# Reading the interface between a minibinder and thiol peroxidase

The target is thiol peroxidase from Mycoplasmatota.

Target sequence: MQVKFKDDFFKLYGKTVEKGQEVSFSVTDVFFNDVELKNFNKLTVISVFPALNTSVCDEQTVGISNLAKKYPEVNFISISLNLPPTISEWKTKNQIHNIEIYSDYKNREFGKKFGFLIEDVFLLNRGYLLVDKNSKIIEFSYMTDIHEQIDFKTLENQIKNHLDK

Starting minibinder sequence: SIFDIMILQIRDYIKVIPGAPKEIVEDAREYKNRLKYVLEKYGNAEVREAAEKVIEEAEEALEELDEALEAAQ

Co-folded model of the target and the binder:
Amino acid sequence: MQVKFKDDFFKLYGKTVEKGQEVSFSVTDVFFNDVELKNFNKLTVISVFPALNTSVCDEQTVGISNLAKKYPEVNFISISLNLPPTISEWKTKNQIHNIEIYSDYKNREFGKKFGFLIEDVFLLNRGYLLVDKNSKIIEFSYMTDIHEQIDFKTLENQIKNHLDK
Amino acid sequence: SIFDIMILQIRDYIKVIPGAPKEIVEDAREYKNRLKYVLEKYGNAEVREAAEKVIEEAEEALEELDEALEAAQ
Repeated sequence: MQVKFKDDFFKLYGKTVEKGQEVSFSVTDVFFNDVELKNFNKLTVISVFPALNTSVCDEQTVGISNLAKKYPEVNFISISLNLPPTISEWKTKNQIHNIEIYSDYKNREFGKKFGFLIEDVFLLNRGYLLVDKNSKIIEFSYMTDIHEQIDFKTLENQIKNHLDK
Repeated sequence: SIFDIMILQIRDYIKVIPGAPKEIVEDAREYKNRLKYVLEKYGNAEVREAAEKVIEEAEEALEELDEALEAAQ
């Protein structure tokens, strides 16, 4: 699979995910602690993007924070390759504390495992995963042009549909 | 561009190199080398000056750390 960035095409590491795929991985929090995310016990949105402090990524992450306020029964997390101090500074600057933002900088495990790592540039593609309370992928999105924002209307409709179950 | 994002990432590494654990320093070196590789393969005149400048800054920060560590032994 490839992702477009202006006139260039970059190859993604491995394969995109499938519905029903189990989710377990390790990331790093803003305090440099390794955190294993597994055994999800409620509907979870995993938002993925290249880098904070860029317009589309910042917009995406603010949008996720707003969804988290609207759906407190849903777990919202964000993942990029930004370093822990960068994430911490961003959260303070934007006054966003209601979502977890993790770093995949160490070993790039999440990006490799779930098909978000852009091979040549060591950045994550933009998209999201929706994971159910049994840690299974039930929806996913990968952008084919990295400058395009995720479809928040589709994401919210997916959240509402799966909450009614 | 993709180069602008990589340059931002390297600038973030440069900020943390002083006093960083070995793992972060090694990752900074790997990412700097990755930008050098990507610049050779995909770079153009538009991005070359900015990317080369940040690579030099990262190399200086890493060299300064290596000298400090050696002097402490």

All structures here, and all effects of mutations on the interface, are computed rather than measured.

## Around target Thr86 and Val121

On the binder's first helix, Met6 rests against target Val121, while Asp12 touches target Thr86 and hydrogen bonds to it. What does M6E/D12L do?

Prediction: The mutant scores far below the starting design, which remains the current lead. It cannot be placed reliably on the target. Putting a charge beside a valine and removing a hydrogen-bonding group are both plausible causes.

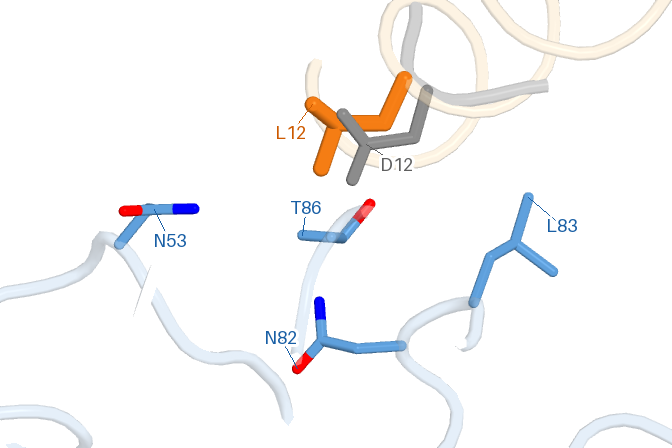
D12L overlaid on the starting pose, with the old side chain in gray, the new one in orange, and target Asn53, Asn82, Leu83 and Thr86 in blue. Here and below, any dashes link polar atoms that lie close in one sampled model; the text follows the consensus of the predictions, so the two can differ.

Suppose binder Asp12, the partner of target Thr86, changes along with Arg34, which reaches from the second helix to target Asp120 and Phe122. How does D12P/R34L fare?

Prediction: This pair is expected to be very harmful, and the current lead stays. No dependable binding arrangement emerges. Proline tends to disrupt helices, though losing an arginine beside an acidic target residue could also matter.

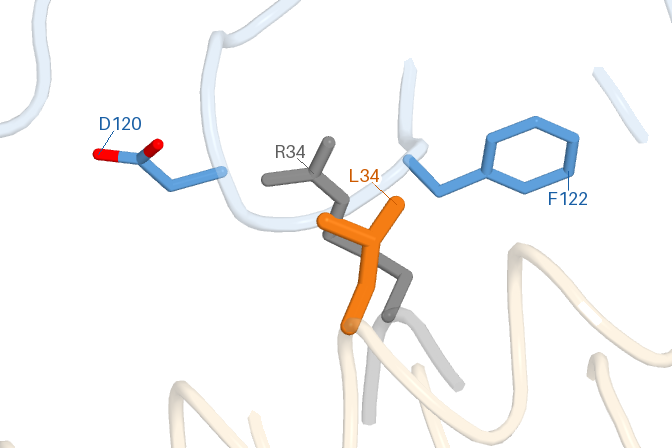
R34L beside target Asp120 and Phe122.

Binder Ile2 lies against target Phe5, Val121 and Leu123. What if it becomes aromatic while the binder's acid at target Thr86 grows by one carbon, in I2F/D12E?

Prediction: The modelled interface improves, and this mutant becomes the current lead. Binder Phe2 keeps target Phe5 and Val121, trading Leu123 for Asp8 and Phe10. Binder Glu12 retains the bond to target Thr86 and adds hydrogen bonds to Asn82 and the backbone of Leu83. The longer acid apparently reaches more partners, and the ring may suit its aromatic neighbors, but their contributions cannot be separated.

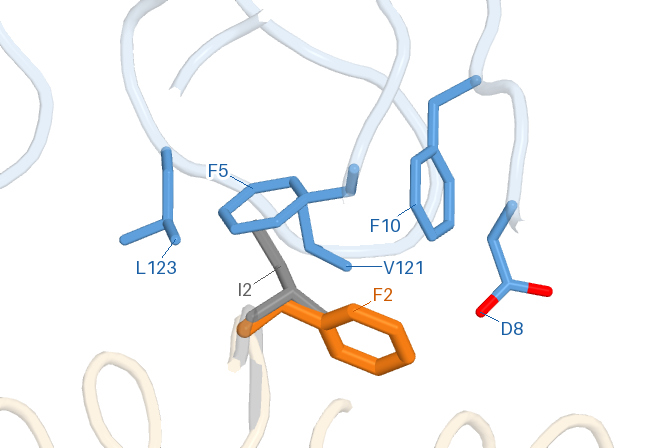
I2F among target Phe5, Asp8, Phe10, Val121 and Leu123.

## The patch at target Phe32, Leu83 and Tyr105

Ile24, on the binder's second helix, meets target Phe32 and Tyr105. How do these aromatic residues respond to I24R?

Prediction: The mutation is harmful in the model and is set aside. Binder Arg24 keeps target Phe32 but loses Tyr105. Elsewhere, binder Phe2 leaves target Asp8, and binder Glu12 loses target Asn82 while approaching the like charge of target Glu89. A compact hydrophobic side chain probably seats this end of the helix better.

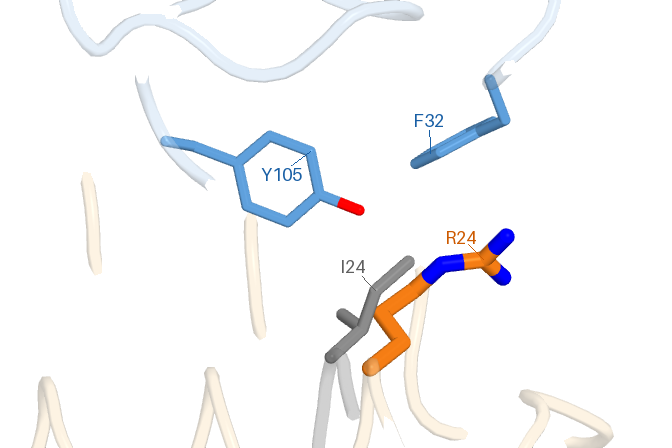
I24R with target Phe32 and Tyr105.

On the first helix, binder Tyr13 leans on target Leu83. What would you expect from Y13V?

Prediction: It scores below the current lead. Binder Val13 only grazes target Leu83, and the binder shifts. Its Asp27 and Tyr31 gain hydrogen bonds to target Tyr105 and the Leu81 backbone, respectively, but its Gln9 loses a bond to that backbone, and its Phe2 and Ile24 lose some packing. The large ring may help set the binder's position.

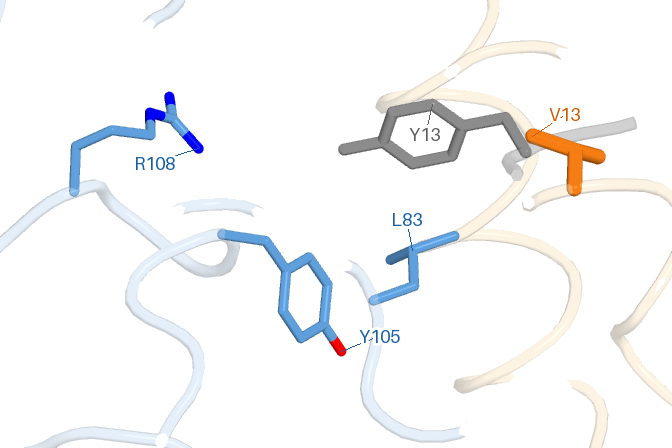
Y13V near target Leu83, Tyr105 and Arg108.

## Polar contacts at target Asp120 and Thr86

Binder Leu8 just brushes target Asn53 and Thr54. Binder Tyr42, on the second helix, lies against target Phe10 and hydrogen bonds to Asp120. What follows from L8N/Y42M?

Prediction: The modelled interface deteriorates, so neither mutation is kept. Binder Asn8 has no consistent partner, while Met42 touches target Asp8 and Phe10 but leaves Asp120. The missing tyrosine hydroxyl is a likely cost, although asparagine is also a poorer helix former than leucine.

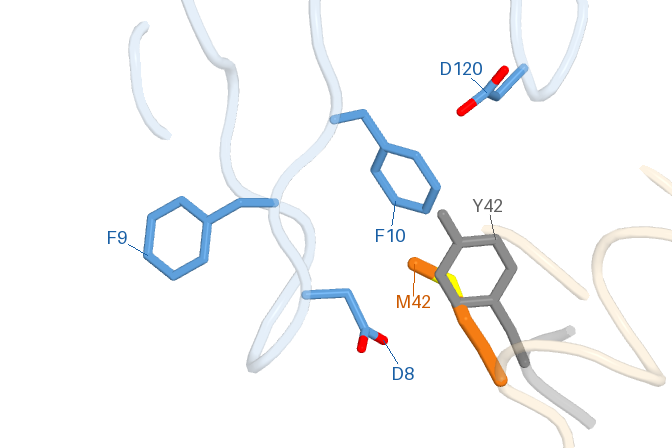
Y42M alongside target Asp8, Phe9, Phe10 and Asp120.

Binder Glu12 hydrogen bonds to target Asn82, Thr86 and the Leu83 backbone, and binder Lys41 forms a salt bridge from the second helix to target Asp120. Where does E12H/K41Q land?

Prediction: Far below the current lead. Binder His12 holds only target Thr86, and binder Gln41 makes no lasting contact. Packing also lapses between binder Phe2 and target Asp8, and between binder Tyr42 and target Asp120. Weakening two separate polar attachments at once probably explains the size of the drop.

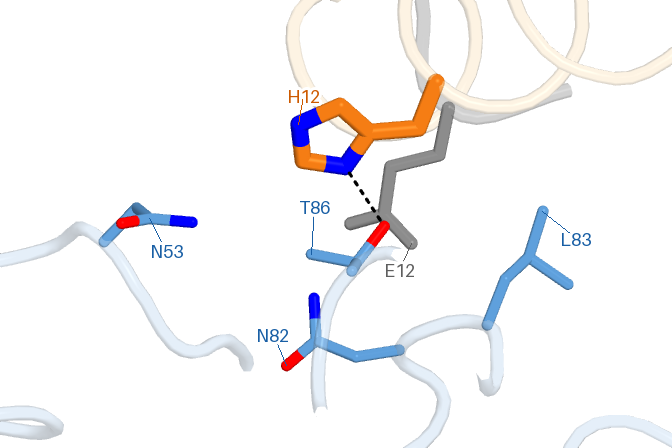
E12H facing target Asn53, Asn82, Leu83 and Thr86.

## From target Leu81 to Arg108

Binder Gln9 hydrogen bonds to the backbone of target Leu81. On the neighboring helix, binder Tyr31 bonds to the backbone of target Val121 and touches Phe122. What is the effect of Q9L/Y31D?

Prediction: The pair is computed to be helpful and joins I2F/D12E in the current lead. Binder Leu9 nestles against target Ala51, Leu81 and Asn82. Binder Asp31 takes over a salt bridge to target Arg108 from binder Asp27, which now rests on target Tyr105. Binder Leu8 and Arg34 also gain packing against target Asn53 and Val121, respectively. Together these changes seem to outweigh the lost hydrogen bonds, though neither mutation can claim the credit alone.

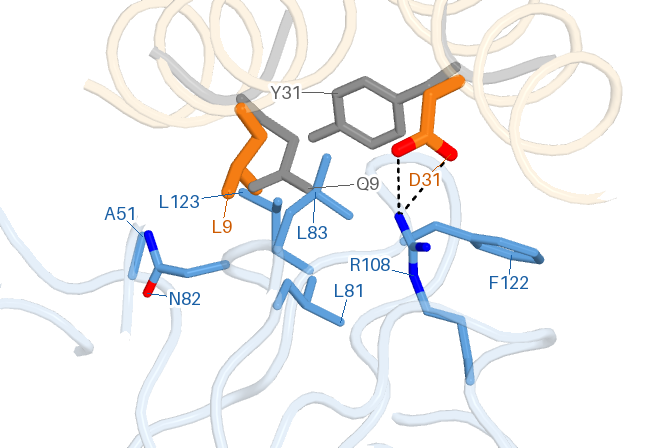
Q9L/Y31D with target Ala51, Leu81, Asn82, Arg108 and Phe122.

Binder Leu8 now sits against target Asn53, a helical turn from binder Glu12 and its bonds to target Asn82, Leu83 and Thr86. What happens with L8M/E12Y?

Prediction: The modelled interface deteriorates sharply, and the current lead is unchanged. The mutant's placement is too uncertain for contacts to be read. A bulky tyrosine may be unable to replace the glutamate's bonding, but a cost from methionine cannot be excluded.

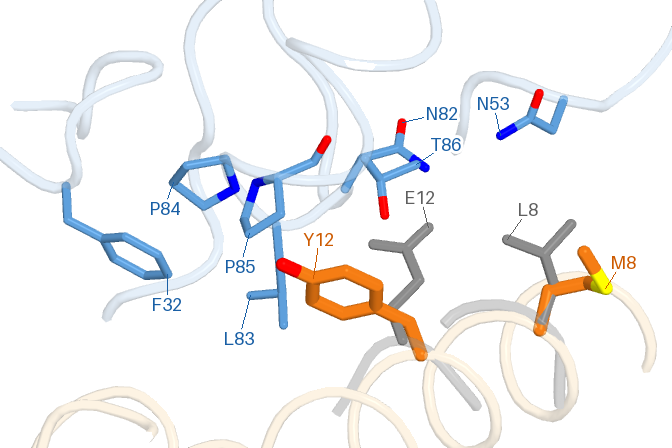
L8M/E12Y overlaid on the current lead's pose, near target Asn53, Asn82, Leu83 and Thr86.

Binder Tyr13 contacts target Leu83, and binder Asp27 contacts target Tyr105. If one shrinks and the other lengthens, in Y13A/D27E, where does the balance fall?

Prediction: The mutant scores below the current lead and is dropped. Binder Glu27 keeps target Tyr105, adding a salt bridge to Arg108 and a hydrogen bond to the Asn107 backbone. However, binder Ala13 scarcely reaches target Leu83, binder Glu12 and Val16 stop packing against it, and binder Met6 leaves target Val121. As with Y13V, new polar contacts apparently fail to make up for lost packing.

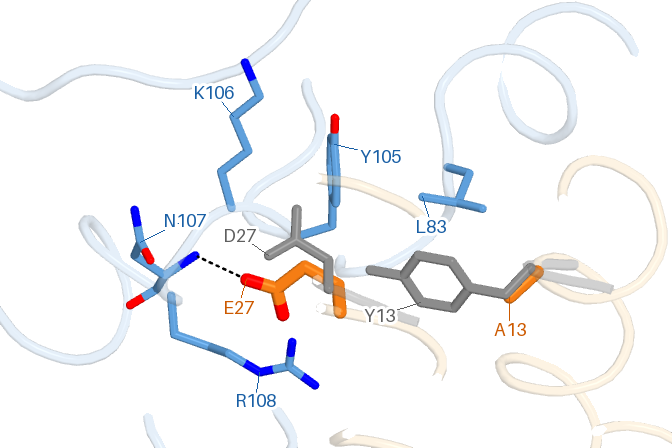
Y13A/D27E with target Leu83, Tyr105, Lys106, Asn107 and Arg108.

## Around target Phe10, Asp120 and Val121

Binder Phe2 touches target Phe5, Phe10 and Val121, and binder Val38 meets that same valine from the second helix. How does F2P/V38A compare?

Prediction: The pair appears harmless, scoring about level with the current lead, which is retained. Binder Pro2 reaches the same target residues, while Ala38 only skims target Asp120 and Val121. Binder Arg34 leaves target Val121 and nears the like charge of Arg108. Proline is probably tolerated because the start of a helix does not need the backbone hydrogen bond donor that it lacks.

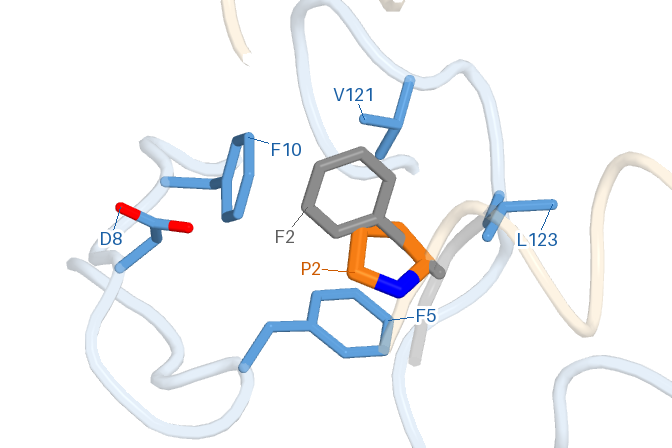
F2P among target Phe5, Asp8, Phe10, Val121 and Leu123.

Binder Tyr37, also on the second helix, lies against target Asp120. What does Y37E bring?

Prediction: The modelled interface is essentially unchanged in quality, and the mutation is not carried forward. Binder Glu37 makes no persistent contact. This suggests that the tyrosine contributes little and that the new acid can avoid the target's aspartate.

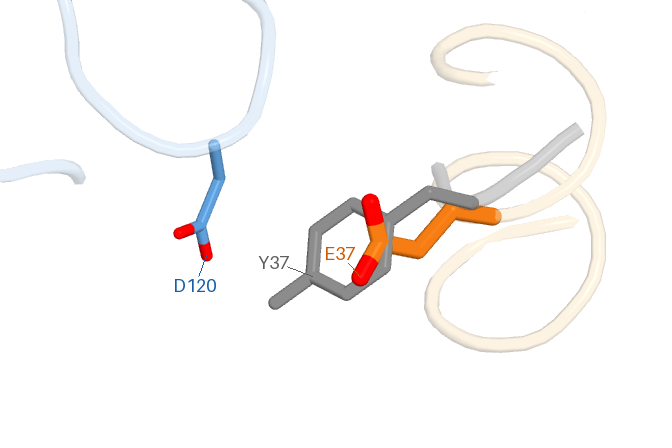
Y37E beside target Asp120.

## The helix behind the interface

Leu65, on the binder's third helix, has no regular contact with the target. What do you expect of L65A?

Prediction: It scores above the current lead and takes its place. Binder Ala65 has no regular target partner either, so the contacts do not explain the gain. An indirect effect on how the helices fit together is possible.

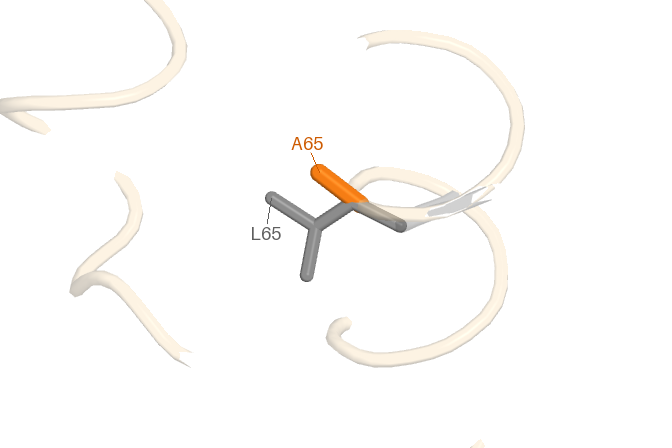
L65A on the binder, with no target residue near enough to draw.

## The binding face of the first helix

Consider again binder Leu8, against target Asn53, and binder Glu12, bonded to target Asn82, Leu83 and Thr86. What comes of L8R/E12L?

Prediction: The pair is modelled as very harmful, yields no trustworthy complex and is discarded. Leucine's side chain cannot make glutamate's hydrogen bonds. Both mutants carrying Leu12 fare badly, which points toward that position, although each includes another mutation.

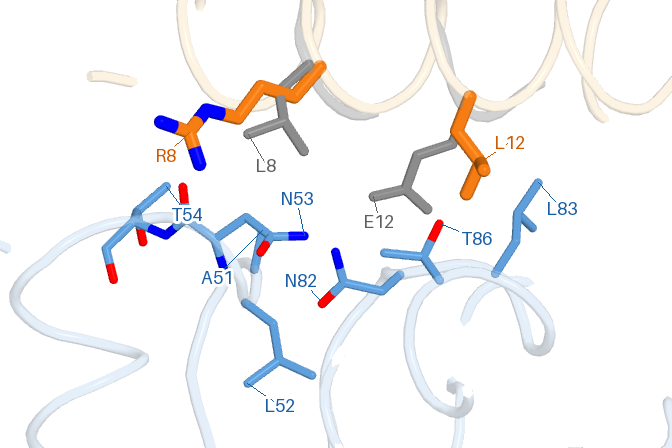
L8R/E12L overlaid on the current lead's pose, near target Asn53, Thr54, Asn82, Leu83 and Thr86.

Binder Phe2 meets target Phe5, Phe10 and Val121, while binder Leu9 meets target Leu81 and Asn82. How does a larger ring combine with a small polar residue in F2W/L9S?

Prediction: The mutant falls far below the current lead. Binder Trp2 keeps the old partners and adds target Ile118, Leu123 and Ile146, but binder Ser9 loses its hold on the target. Binder Arg34 also loses target Val121 and its bond to the Asp120 backbone, and approaches Arg108. Lost packing at position 9 may be responsible, or the tryptophan may wedge the binder out of place.

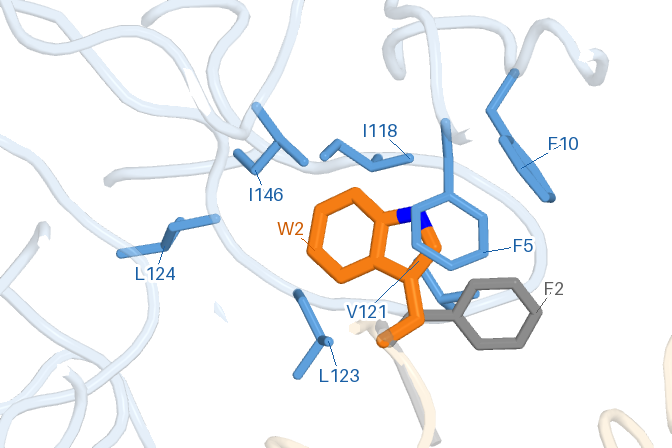
F2W surrounded by target Phe5, Phe10, Ile118, Val121, Leu123 and Ile146.

Binder Leu9 rests on target Leu81 and Asn82, and binder Tyr42 touches target Phe10 and hydrogen bonds to Asp120. What is your guess for L9F/Y42R?

Prediction: The modelled interface deteriorates, and the current lead stands. Binder Phe9 adds target Ala51 and Leu123, while binder Arg42 keeps target Phe10 and forms salt bridges to Asp8 and Asp120. Binder Val16 gains target Pro85, yet binder Leu8 loses target Asn53, and binder Arg34 and Tyr37 lose interactions with target Asp120. The new side chains may gain their contacts at the expense of the overall fit.

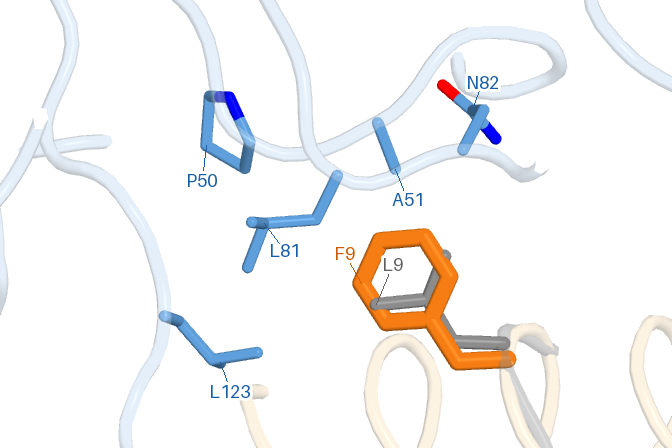
L9F beside target Pro50, Ala51, Leu81, Asn82 and Leu123.

## The whole interface

The best design of the series carries I2F/Q9L/D12E/Y31D/L65A. It scores far above the starting design, and its interface is predicted with confidence.

Final sequence: SFFDIMILLIREYIKVIPGAPKEIVEDAREDKNRLKYVLEKYGNAEVREAAEKVIEEAEEALEEADEALEAAQ

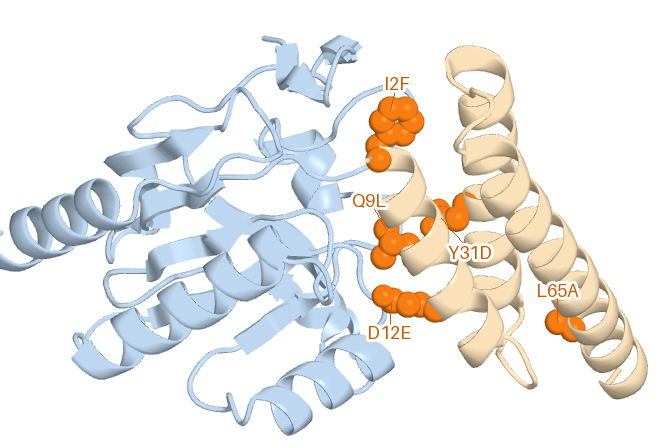
The final complex, with the target in pale blue, the binder in pale orange and the side chains that differ from the start as orange spheres.

What, then, does this target want from a binder? On the first helix, the predictions favor glutamate at position 12, bonding to target Asn82, Thr86 and the Leu83 backbone. They favor a medium-sized hydrophobic residue such as leucine at 9, against target Leu81, and a large one such as tyrosine at 13, against target Leu83. Position 2 suits a nonpolar residue, either phenylalanine or proline, on target Phe5, Phe10 and Val121.

On the second helix, the favored arrangement has isoleucine at 24 against target Phe32, aspartate at 31 paired with target Arg108, and binder Arg34, Lys41 and Tyr42 gathered around target Asp120. Binder positions 37 and 38 seem more forgiving, and alanine is preferred to leucine at 65, away from the target.

Most mutations come in pairs, so individual preferences remain inferences. With that caution, the predictions argue against removing the acid at binder position 12, shrinking 13, putting serine at 9, or placing charges at the hydrophobic contacts of 6 and 24. They also discourage enlarging a side chain for extra contacts when its neighbors lose theirs.